Side-chain mutations in a helical minibinder against a bacterial DUF4942 protein

This site on a bacterial DUF4942 domain-containing protein posed a problem of mixed chemistry. Aromatic and aliphatic side chains lay among acids, bases and histidines, spread over helices and loops. A binder had to cover the nonpolar surface while accommodating the polar groups beside it, which are costly to take out of water unless they find a partner.

The target sequence: MKPARVTRKQMKELVSQLNGILDHIDNGMDENNEELKQMMADWNAQVVIPCGFSDFRDFSSWTSALDFTRMALNQEKYLDDFTWTELNDVINFIRKAEGSASDHSYVLQLLEINFRANPLDLIYHPDCWFNDEALFHARLTTEEIGGYLMKKSGRWLNDAPDIQLVYAIPQDIYD

The starting binder, 63 residues long: NEVEFEIRKFKIIYQVLMFRLQQAENAGEKGAKRAEELREEIARDIRYFSIRIAEKIEEELNQ

Computed backbone of the complex, before any changes:
């Protein structure tokens, strides 16, 4: 599972433009500066998820320009041929905490689109996902996590095994 | 090391959620409810990983 298709040259150019925007802000230009507005507009036109002035000002406190750009390029797709093996691989990738933040953003959104559920809460906050404080320390297996995603969405993958799911699916419904 | 693993997980998740929060805030009033939900989710992650990291440190100190 990979982020949106952008060439290496295009990515390098986007990162360079983002750093230029940050440099202008660091030199005292504010959101009313016309050159900065144009730079932000030009960058935003090239990504899927456009950003505002404060995002450009603040991103470097919590991520790299490369990862920020990858996240803005995020293109999630519904995969009608998704398999159980792929679901297992994606869940294991998330649980191992390997790779970049942009890789994780992509795979988490992929699961959200394909199974209409919050996979992050299911993996790390089962108390919130199940609305049950007793589950604060619960740790679901990869098979259980996949099972709950399939059960919540009603999307059963053809190659999925029988999976025993002990906890009731919560009635309610925030997406 | 288990402490480092918990920190690595938290760092990745925090970066993902902060980007999502920025998106919601960029939508102004239309994104206000989503931004509130994301702030609550970030607070839950901070609480969860603070507890987990402290537990792993305690385990190491008791070796």
């Amino acid at each position: 599972m990979k982020p949106a298709r952008v060439t290496r040259k295009q990515m390098k150019e986007l990162v360079s433009q983002l750093n230029g925007i940050l440099d202008h802000i660091d030199n005292g230009m504010d959101e009313n500066n016309e050159e900065l507005k144009q730079m932000m507009a030009d960058w935003n036109a090239q990504v899927v998820i456009p950003c505002g002035f404060s995002d450009f000002r603040d991103f470097s406190s919590w991520t790299s320009a490369l990862d920020f750009t990858r996240m803005a390029l995020n293109q999630e797709k519904y995969l009608d041929d998704f398999t159980w093996t792929e679901l297992n691989d994606v869940i294991n990738f998330i649980r191992k905490a390997e790779g970049s933040a942009s890789d994780h953003s992509y795979v988490l959104q992929l699961l959200e689109i394909n199974f209409r559920a919050n996979p992050l809460d299911l993996i790390y906050h089962p108390d919130c996902w199940f609305n049950d404080e007793a589950l604060f320390h619960a740790r679901l297996t990869t098979e259980e996590i996949g099972g709950y995603l399939m059960k919540k969405s009603g999307r059963w993958l053809n190659d999925a095994p029988d999976i025993q799911l002990v906890y009731a699916i919560p009635q309610d419904i925030y997406d | 090391n288990e402490v480092e693993f918990e920190i690595r997980k938290f760092k990745i998740i925090y970066q993902v959620l902060m980007f999502r929060l920025q998106q919601a805030e960029n939508a102004g009033e239309k994104g206000a409810k989503r931004a509130e939900e994301l702030r609550e989710e970030i607070a839950r992650d901070i609480r969860y990983f603070s507890i987990r990291i402290a537990e792993k440190i305690e385990e190491e100190l008791n070796q």

All structures and binding outcomes here were predicted by computer, with designs judged by how a model scored their interface, and none was measured. Each step mutated the parent sequence, meaning the best design up to that point.

1. V16F, in the binder's first helix, was predicted to bind far worse. The valine had rested against A101, H104 and S105 on a target helix, whereas the phenylalanine variant could not be placed on the target with confidence. The likely reading was that a space suited to a small branched side chain had no room for a ring. The parent sequence kept V16.

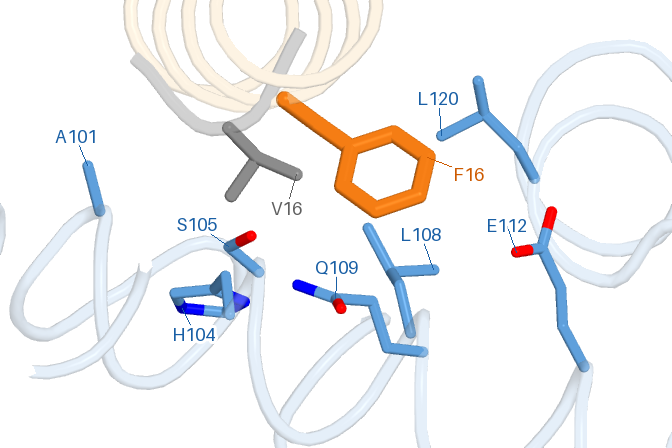
V16F, with the binder's old side chain in gray, the new one in orange, and target residues including A101, H104 and S105 in blue. Throughout, dashed lines are the polar contacts of just the one model drawn; the text counts only contacts that most of the models share.

2. R52I, in the second helix, was computed to be favorable. The arginine had held no lasting contact with the target, and the isoleucine only grazed target F136 and H137. So little new packing suggested that the benefit lay more in removing a long, positively charged side chain from beside this target loop. I52 entered the parent sequence.

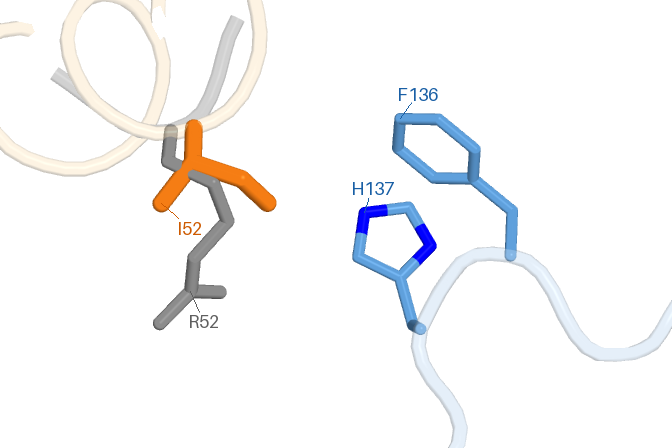
The binder's R52I mutation beside target F136 and H137.

3. K9E, a charge reversal in the first helix, was predicted to bind better. Like the lysine, the glutamate lay against target A97 and Y124, but it added a hydrogen bond to Y124 and a salt bridge to target R139. Binder F5 also gained contact with target A97. An acid probably suited the neighborhood of that arginine better than another base did, and E9 was carried forward.

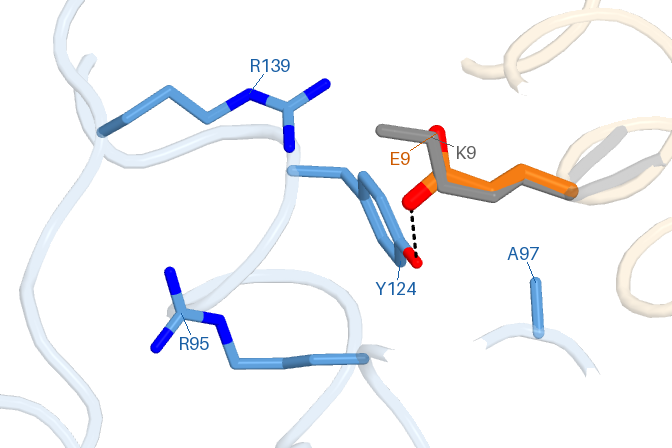
K9E among target R95, A97, Y124 and R139, with the old binder overlaid on the new pose.

4. D45Y, in the second helix, left the score about level. The aspartate had hydrogen-bonded to target H125. The tyrosine leaned on target L120 and H125 and hydrogen-bonded to the D121 side chain and the backbone of L120 and D121. Elsewhere, binder R34 and Y48 gained contacts while F5, E9 and E41 lost some, so the gains and losses may have cancelled. The mutation was not kept.

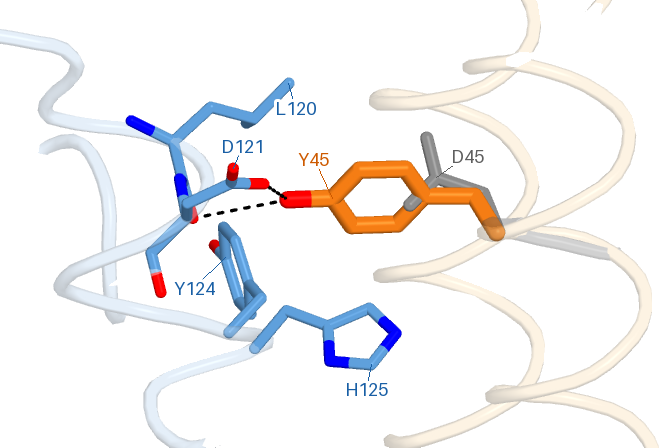
D45Y with target L120, D121, Y124 and H125, the old binder superposed on the new pose.

5. D45T, at the same position, was superior by the score. Threonine preserved the hydrogen bond to target H125 and added nothing, so the contacts did not explain the gain. Loss of the charge was an incomplete explanation too, since tyrosine had also removed it. Perhaps the position suited a residue that was both neutral and small. T45 joined the parent sequence.

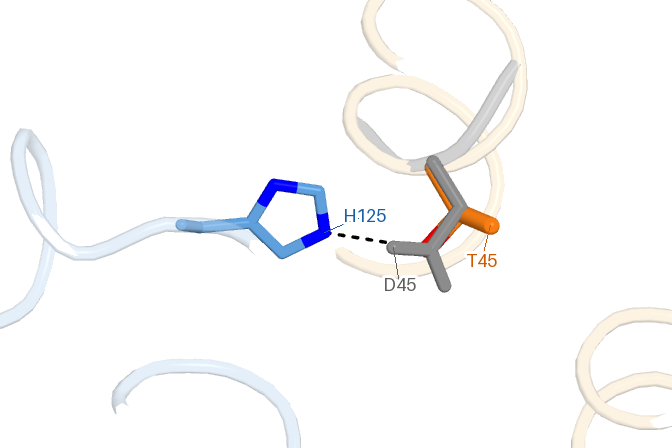
D45T next to target H125, with the old binder overlaid on the new pose.

6. E37Y, in the second helix, was predicted to bind about as well as the parent sequence. The glutamate had touched target S61, and the tyrosine instead made a hydrogen bond to target N118. One modest contact apparently stood in for another, and E37 stayed.

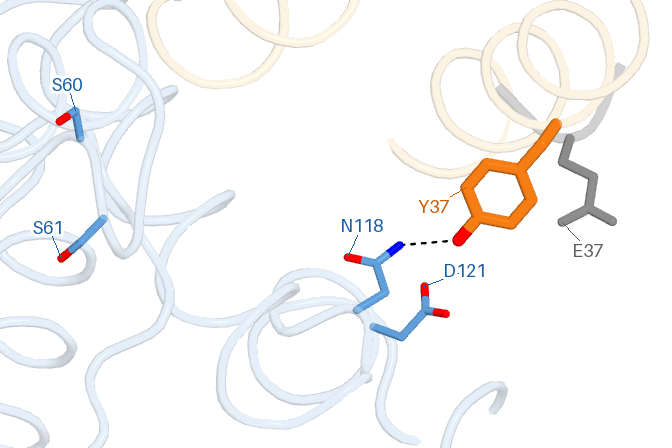
The binder's E37Y mutation with target S60, S61, N118 and D121.

7. E37N was computed to be neutral. The asparagine kept the contact with target S61, lay against S60 as well, and hydrogen-bonded to both the side chain and backbone of S60. Such bonds may have done little more than replace bonds to water. With an acid, an aromatic and an amide all faring alike, the position looked permissive, and the parent sequence was unchanged.

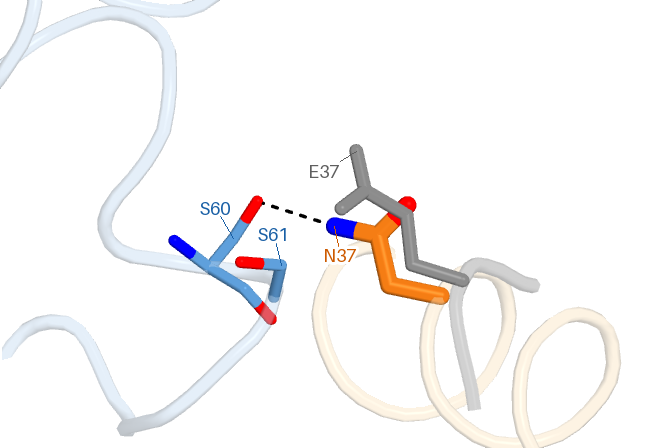
The binder's E37N mutation beside target S60 and S61.

8. I52R, which restored the starting residue, was far inferior by the score. The isoleucine had only brushed target H137, while the arginine brought its positive charge close to target R139. Repulsion was the natural inference, and it agreed with step 2: a position that contributed almost no packing could still be costly when it carried a like charge. I52 was retained.

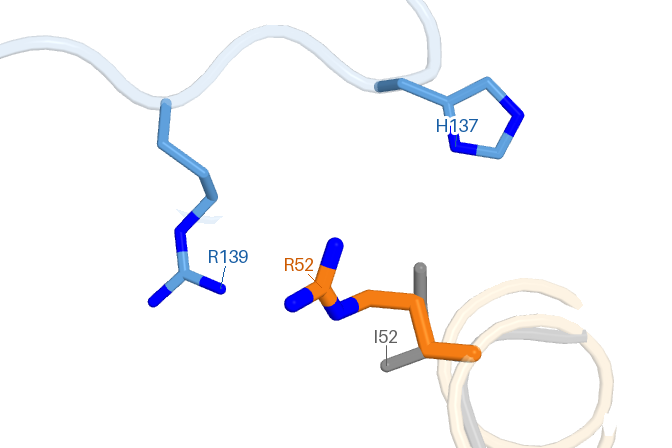
The binder's I52R mutation near target H137 and R139.

9. F5Y in the first helix and E41Q in the second were together predicted to be harmful. The phenylalanine had covered target K96 and A97; the tyrosine kept A97, gave up K96 and hydrogen-bonded to the backbone of target R95. At binder position 41, glutamine maintained the hydrogen bond to target N118 and removed a negative charge near target D121. The lost packing made F5Y the more plausible culprit, but this step could not separate the two. Neither was kept.

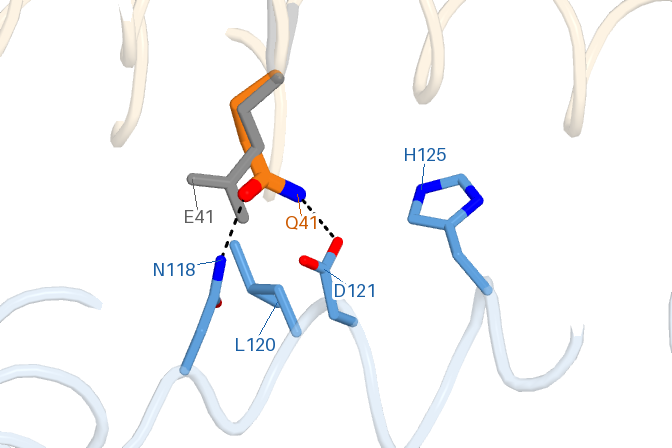
E41Q with target N118, L120, D121 and H125, the old binder superposed on the new pose.

10. With E9I in the first helix and R44K in the second, the design was predicted to bind better. Isoleucine stayed against target Y124 but lacked the glutamate's hydrogen bond to it and its contact with target A97. Lysine preserved the arginine's salt bridge to target D121 and its contact with H125, and also reached C128. Elsewhere, binder Y14 and Q15 settled against target W62 and Q15 hydrogen-bonded to target T63, while binder V16 lost target A101 and binder T45 lost its bond to H125. The gain may have come from this small reseating, though neither mutation could be credited alone. Both passed into the parent sequence.

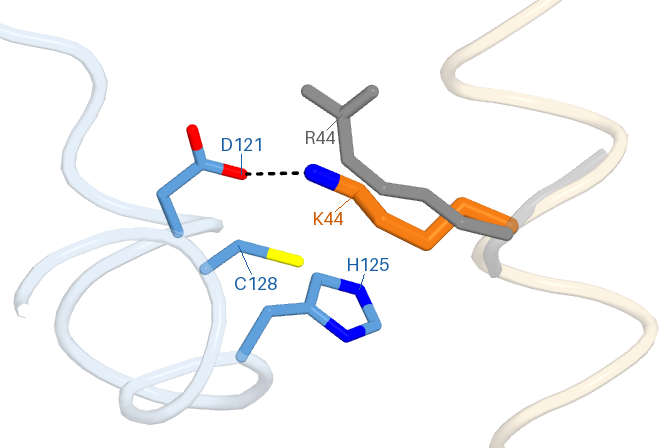
R44K beside target D121, H125 and C128, with the old binder overlaid on the new pose.

11. R8W, in the first helix, was computed to be strongly unfavorable. Both residues hydrogen-bonded to the backbone of target A97, so the local contacts did not account for the drop. Farther along the helix, binder Y14 and Q22 both came away from target W62, while binder I9 gained A97. The rigid indole may have disturbed the seating of the helix in a way that flexible arginine did not. R8 stayed.

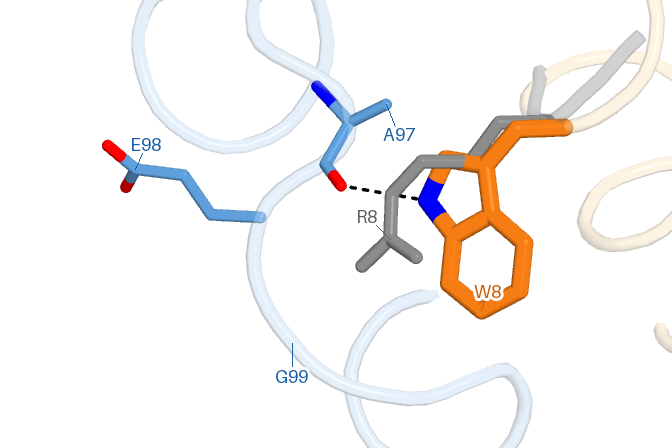
The binder's R8W mutation at target A97, E98 and G99.

12. F19H, also in the first helix, was predicted to bind worse. The phenylalanine had occupied a hydrophobic pocket formed by target I49, W62, F68, M71 and A72. Histidine found no stable contact, and the binder shifted, losing contacts at its own F5, R8 and Y14 while gaining some at I9 and V16. A smaller, more polar ring was presumably a poor match for that greasy lining, and the mutation was dropped.

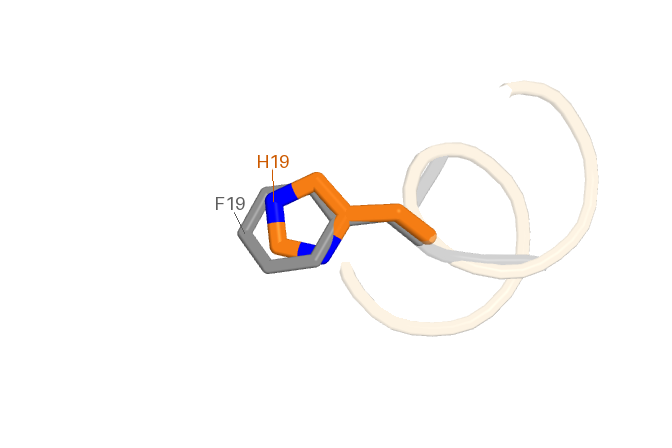
F19H, with the old binder overlaid on the new pose and no target residue near enough to draw.

13. E55D, in the binder's second helix, was predicted to be harmless but brought no gain. The glutamate had lain against target H137 and hydrogen-bonded to it, whereas the shorter aspartate scarcely reached it. Binder I9 picked up target A97. The bond to H137 therefore seemed to be worth little, or was easily offset. The parent sequence kept its glutamate.

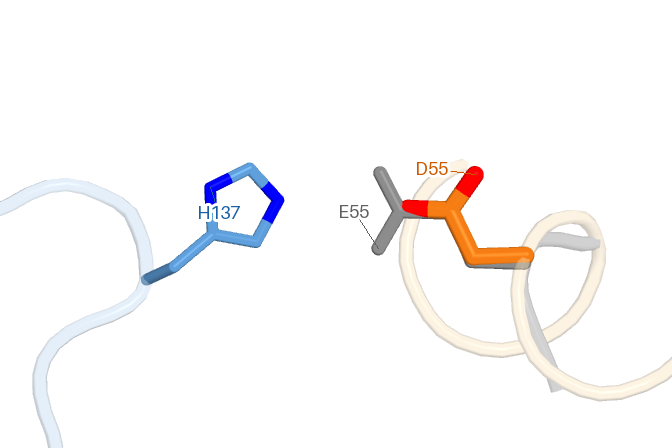
The binder's E55D mutation next to target H137.

14. I51L, in the same helix, made no appreciable difference to the score. Leucine sat against target F136 just as isoleucine had. This loop phenylalanine appeared to accept an aliphatic partner of that size however it was branched. I51 remained.

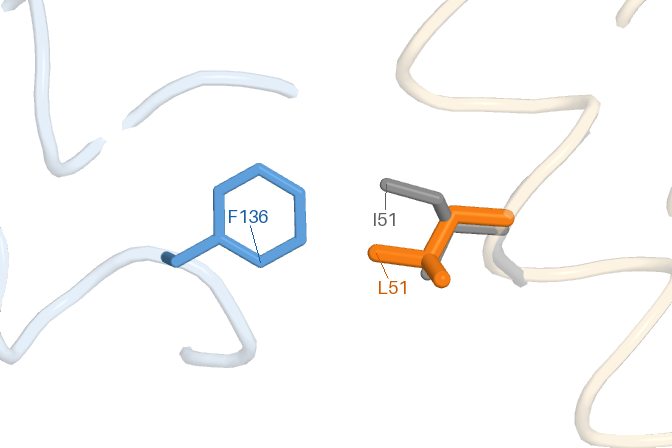
The binder's I51L mutation against target F136.

15. V16T was predicted to be very harmful. In this parent sequence the valine touched target H104, S105 and L108; threonine kept only S105, although binder I9 gained target A97. Threonine has nearly the shape of valine, with a hydroxyl replacing one methyl, so the cost probably came from burying a polar group without a partner. Taken with step 1, this suggested a site selective for both size and nonpolar character. V16 was retained.

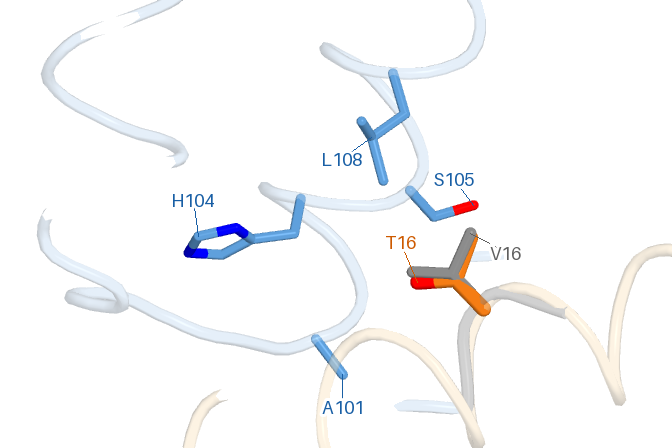
The binder's V16T mutation among target A101, H104, S105 and L108.

16. E41Q, this time alone, was computed to be about neutral. Glutamine kept the hydrogen bond to target N118 and replaced the close approach of like charges at target D121 with a hydrogen bond, and binder I9 gained target A97. The tidier chemistry brought no benefit, perhaps because solvent had already screened the repulsion. This pointed toward F5Y as the liability in step 9, although the parent sequence had changed since then. E41 stayed.

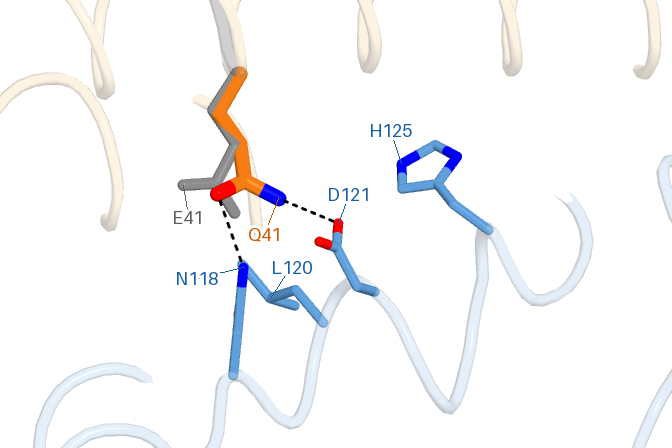
The binder's E41Q mutation with target N118, L120, D121 and H125.

17. F19Y was inferior by the score. The tyrosine made no lasting contact with the target pocket that phenylalanine had filled, and the pose moved. Binder Y14 and Q15 left target W62 and binder F5 left target K96, while new contacts formed at binder I9, V16 and R34. Since both histidine and tyrosine had failed to sit there, the pocket seemed to reject polarity on the ring, and the hydroxyl may also have lacked room. The parent sequence kept F19.

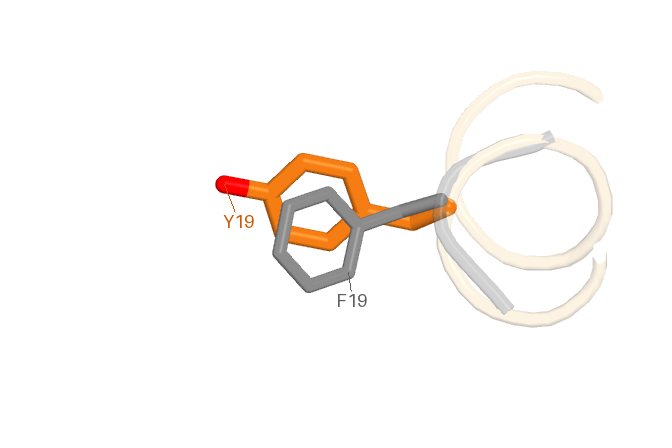
F19Y, with the old binder superposed on the new pose and no target residue close enough to show.

18. R20P, in the first helix, was predicted to bind much worse. The arginine's salt bridge to target E112 disappeared, and proline offered no steady contact in return. Binder Y14 lost target W62 and binder Y48 lost a hydrogen bond to target R139, though binder I9 and V16 gained packing. Proline also lacks the amide hydrogen that a helix needs, so the penalty could have reflected backbone strain as well as the missing ion pair. R20 stayed.

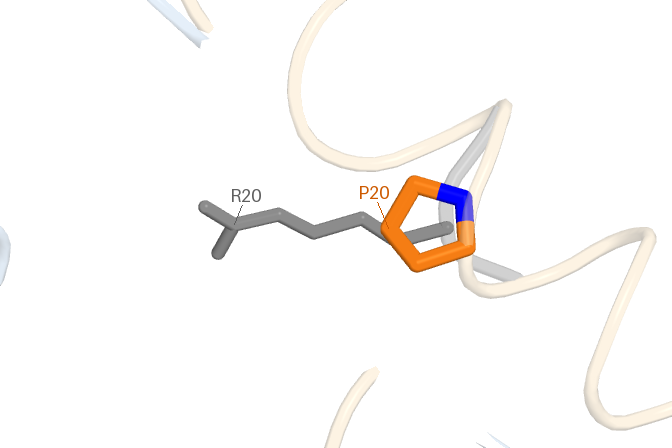
R20P, with the old binder overlaid on the new pose and no target residue within drawing range.

19. Q22F in the first helix, combined with F49W in the second, was computed to be unfavorable. The glutamine had touched target D55 and W62, and phenylalanine kept only W62. At binder position 49, tryptophan lay on target Y124 as phenylalanine had. Binder I13, Y14 and Q15 lost their packing against target Y124, W62 and T63, respectively. Either larger side chain might have displaced its neighbors, but their effects could not be separated, and neither was carried forward.

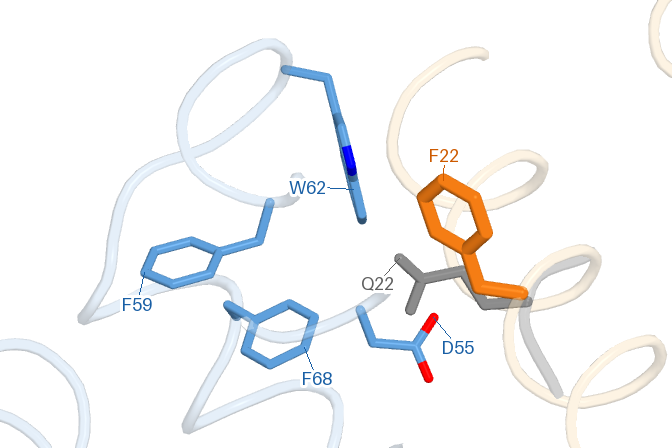
The binder's Q22F mutation with target D55, F59, W62 and F68.

The best design was the parent sequence established in step 10, which differed from the start by K9I, R44K, D45T and R52I. It was predicted to bind far better than the starting binder, and its interface was modelled with confidence.

Its sequence: NEVEFEIRIFKIIYQVLMFRLQQAENAGEKGAKRAEELREEIAKTIRYFSIIIAEKIEEELNQ

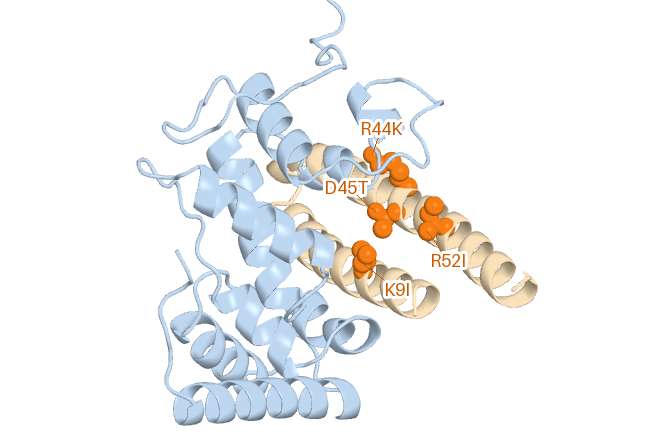
The whole final complex, with the target in pale blue, the binder in pale orange, and side chains that differ from the start as orange spheres.

The predictions favored an interface anchored by the binder's first helix. Position 19 did best as phenylalanine, in the pocket lined by target I49, W62, F68, M71 and A72, and position 16 as a small nonpolar valine against target H104, S105 and L108. Flanking these were binder R8, bonded to the backbone of target A97, and binder R20, paired with target E112, although each arginine was compared with only one drastic replacement. Binder Y14, Q15, M18 and Q22 gathered around target W62, and several inferior variants lost part of that packing.

Around this core, the predictions favored keeping positive charge away from target R139, with isoleucine at binder position 52 and glutamate or isoleucine at 9. The best design paired that I9 with a lysine at binder position 44, bridged to target D121, and had a small neutral threonine at 45. Binder positions 37, 41, 51 and 55 tolerated the single mutations tried, and extra hydrogen bonds were no guarantee of better predicted binding. The changes to avoid in the binder were bulk or polarity at 16, a polar ring at 19, tryptophan at 8, proline at 20, arginine at 52, larger aromatics at 22 and 49 together, and probably tyrosine at 5.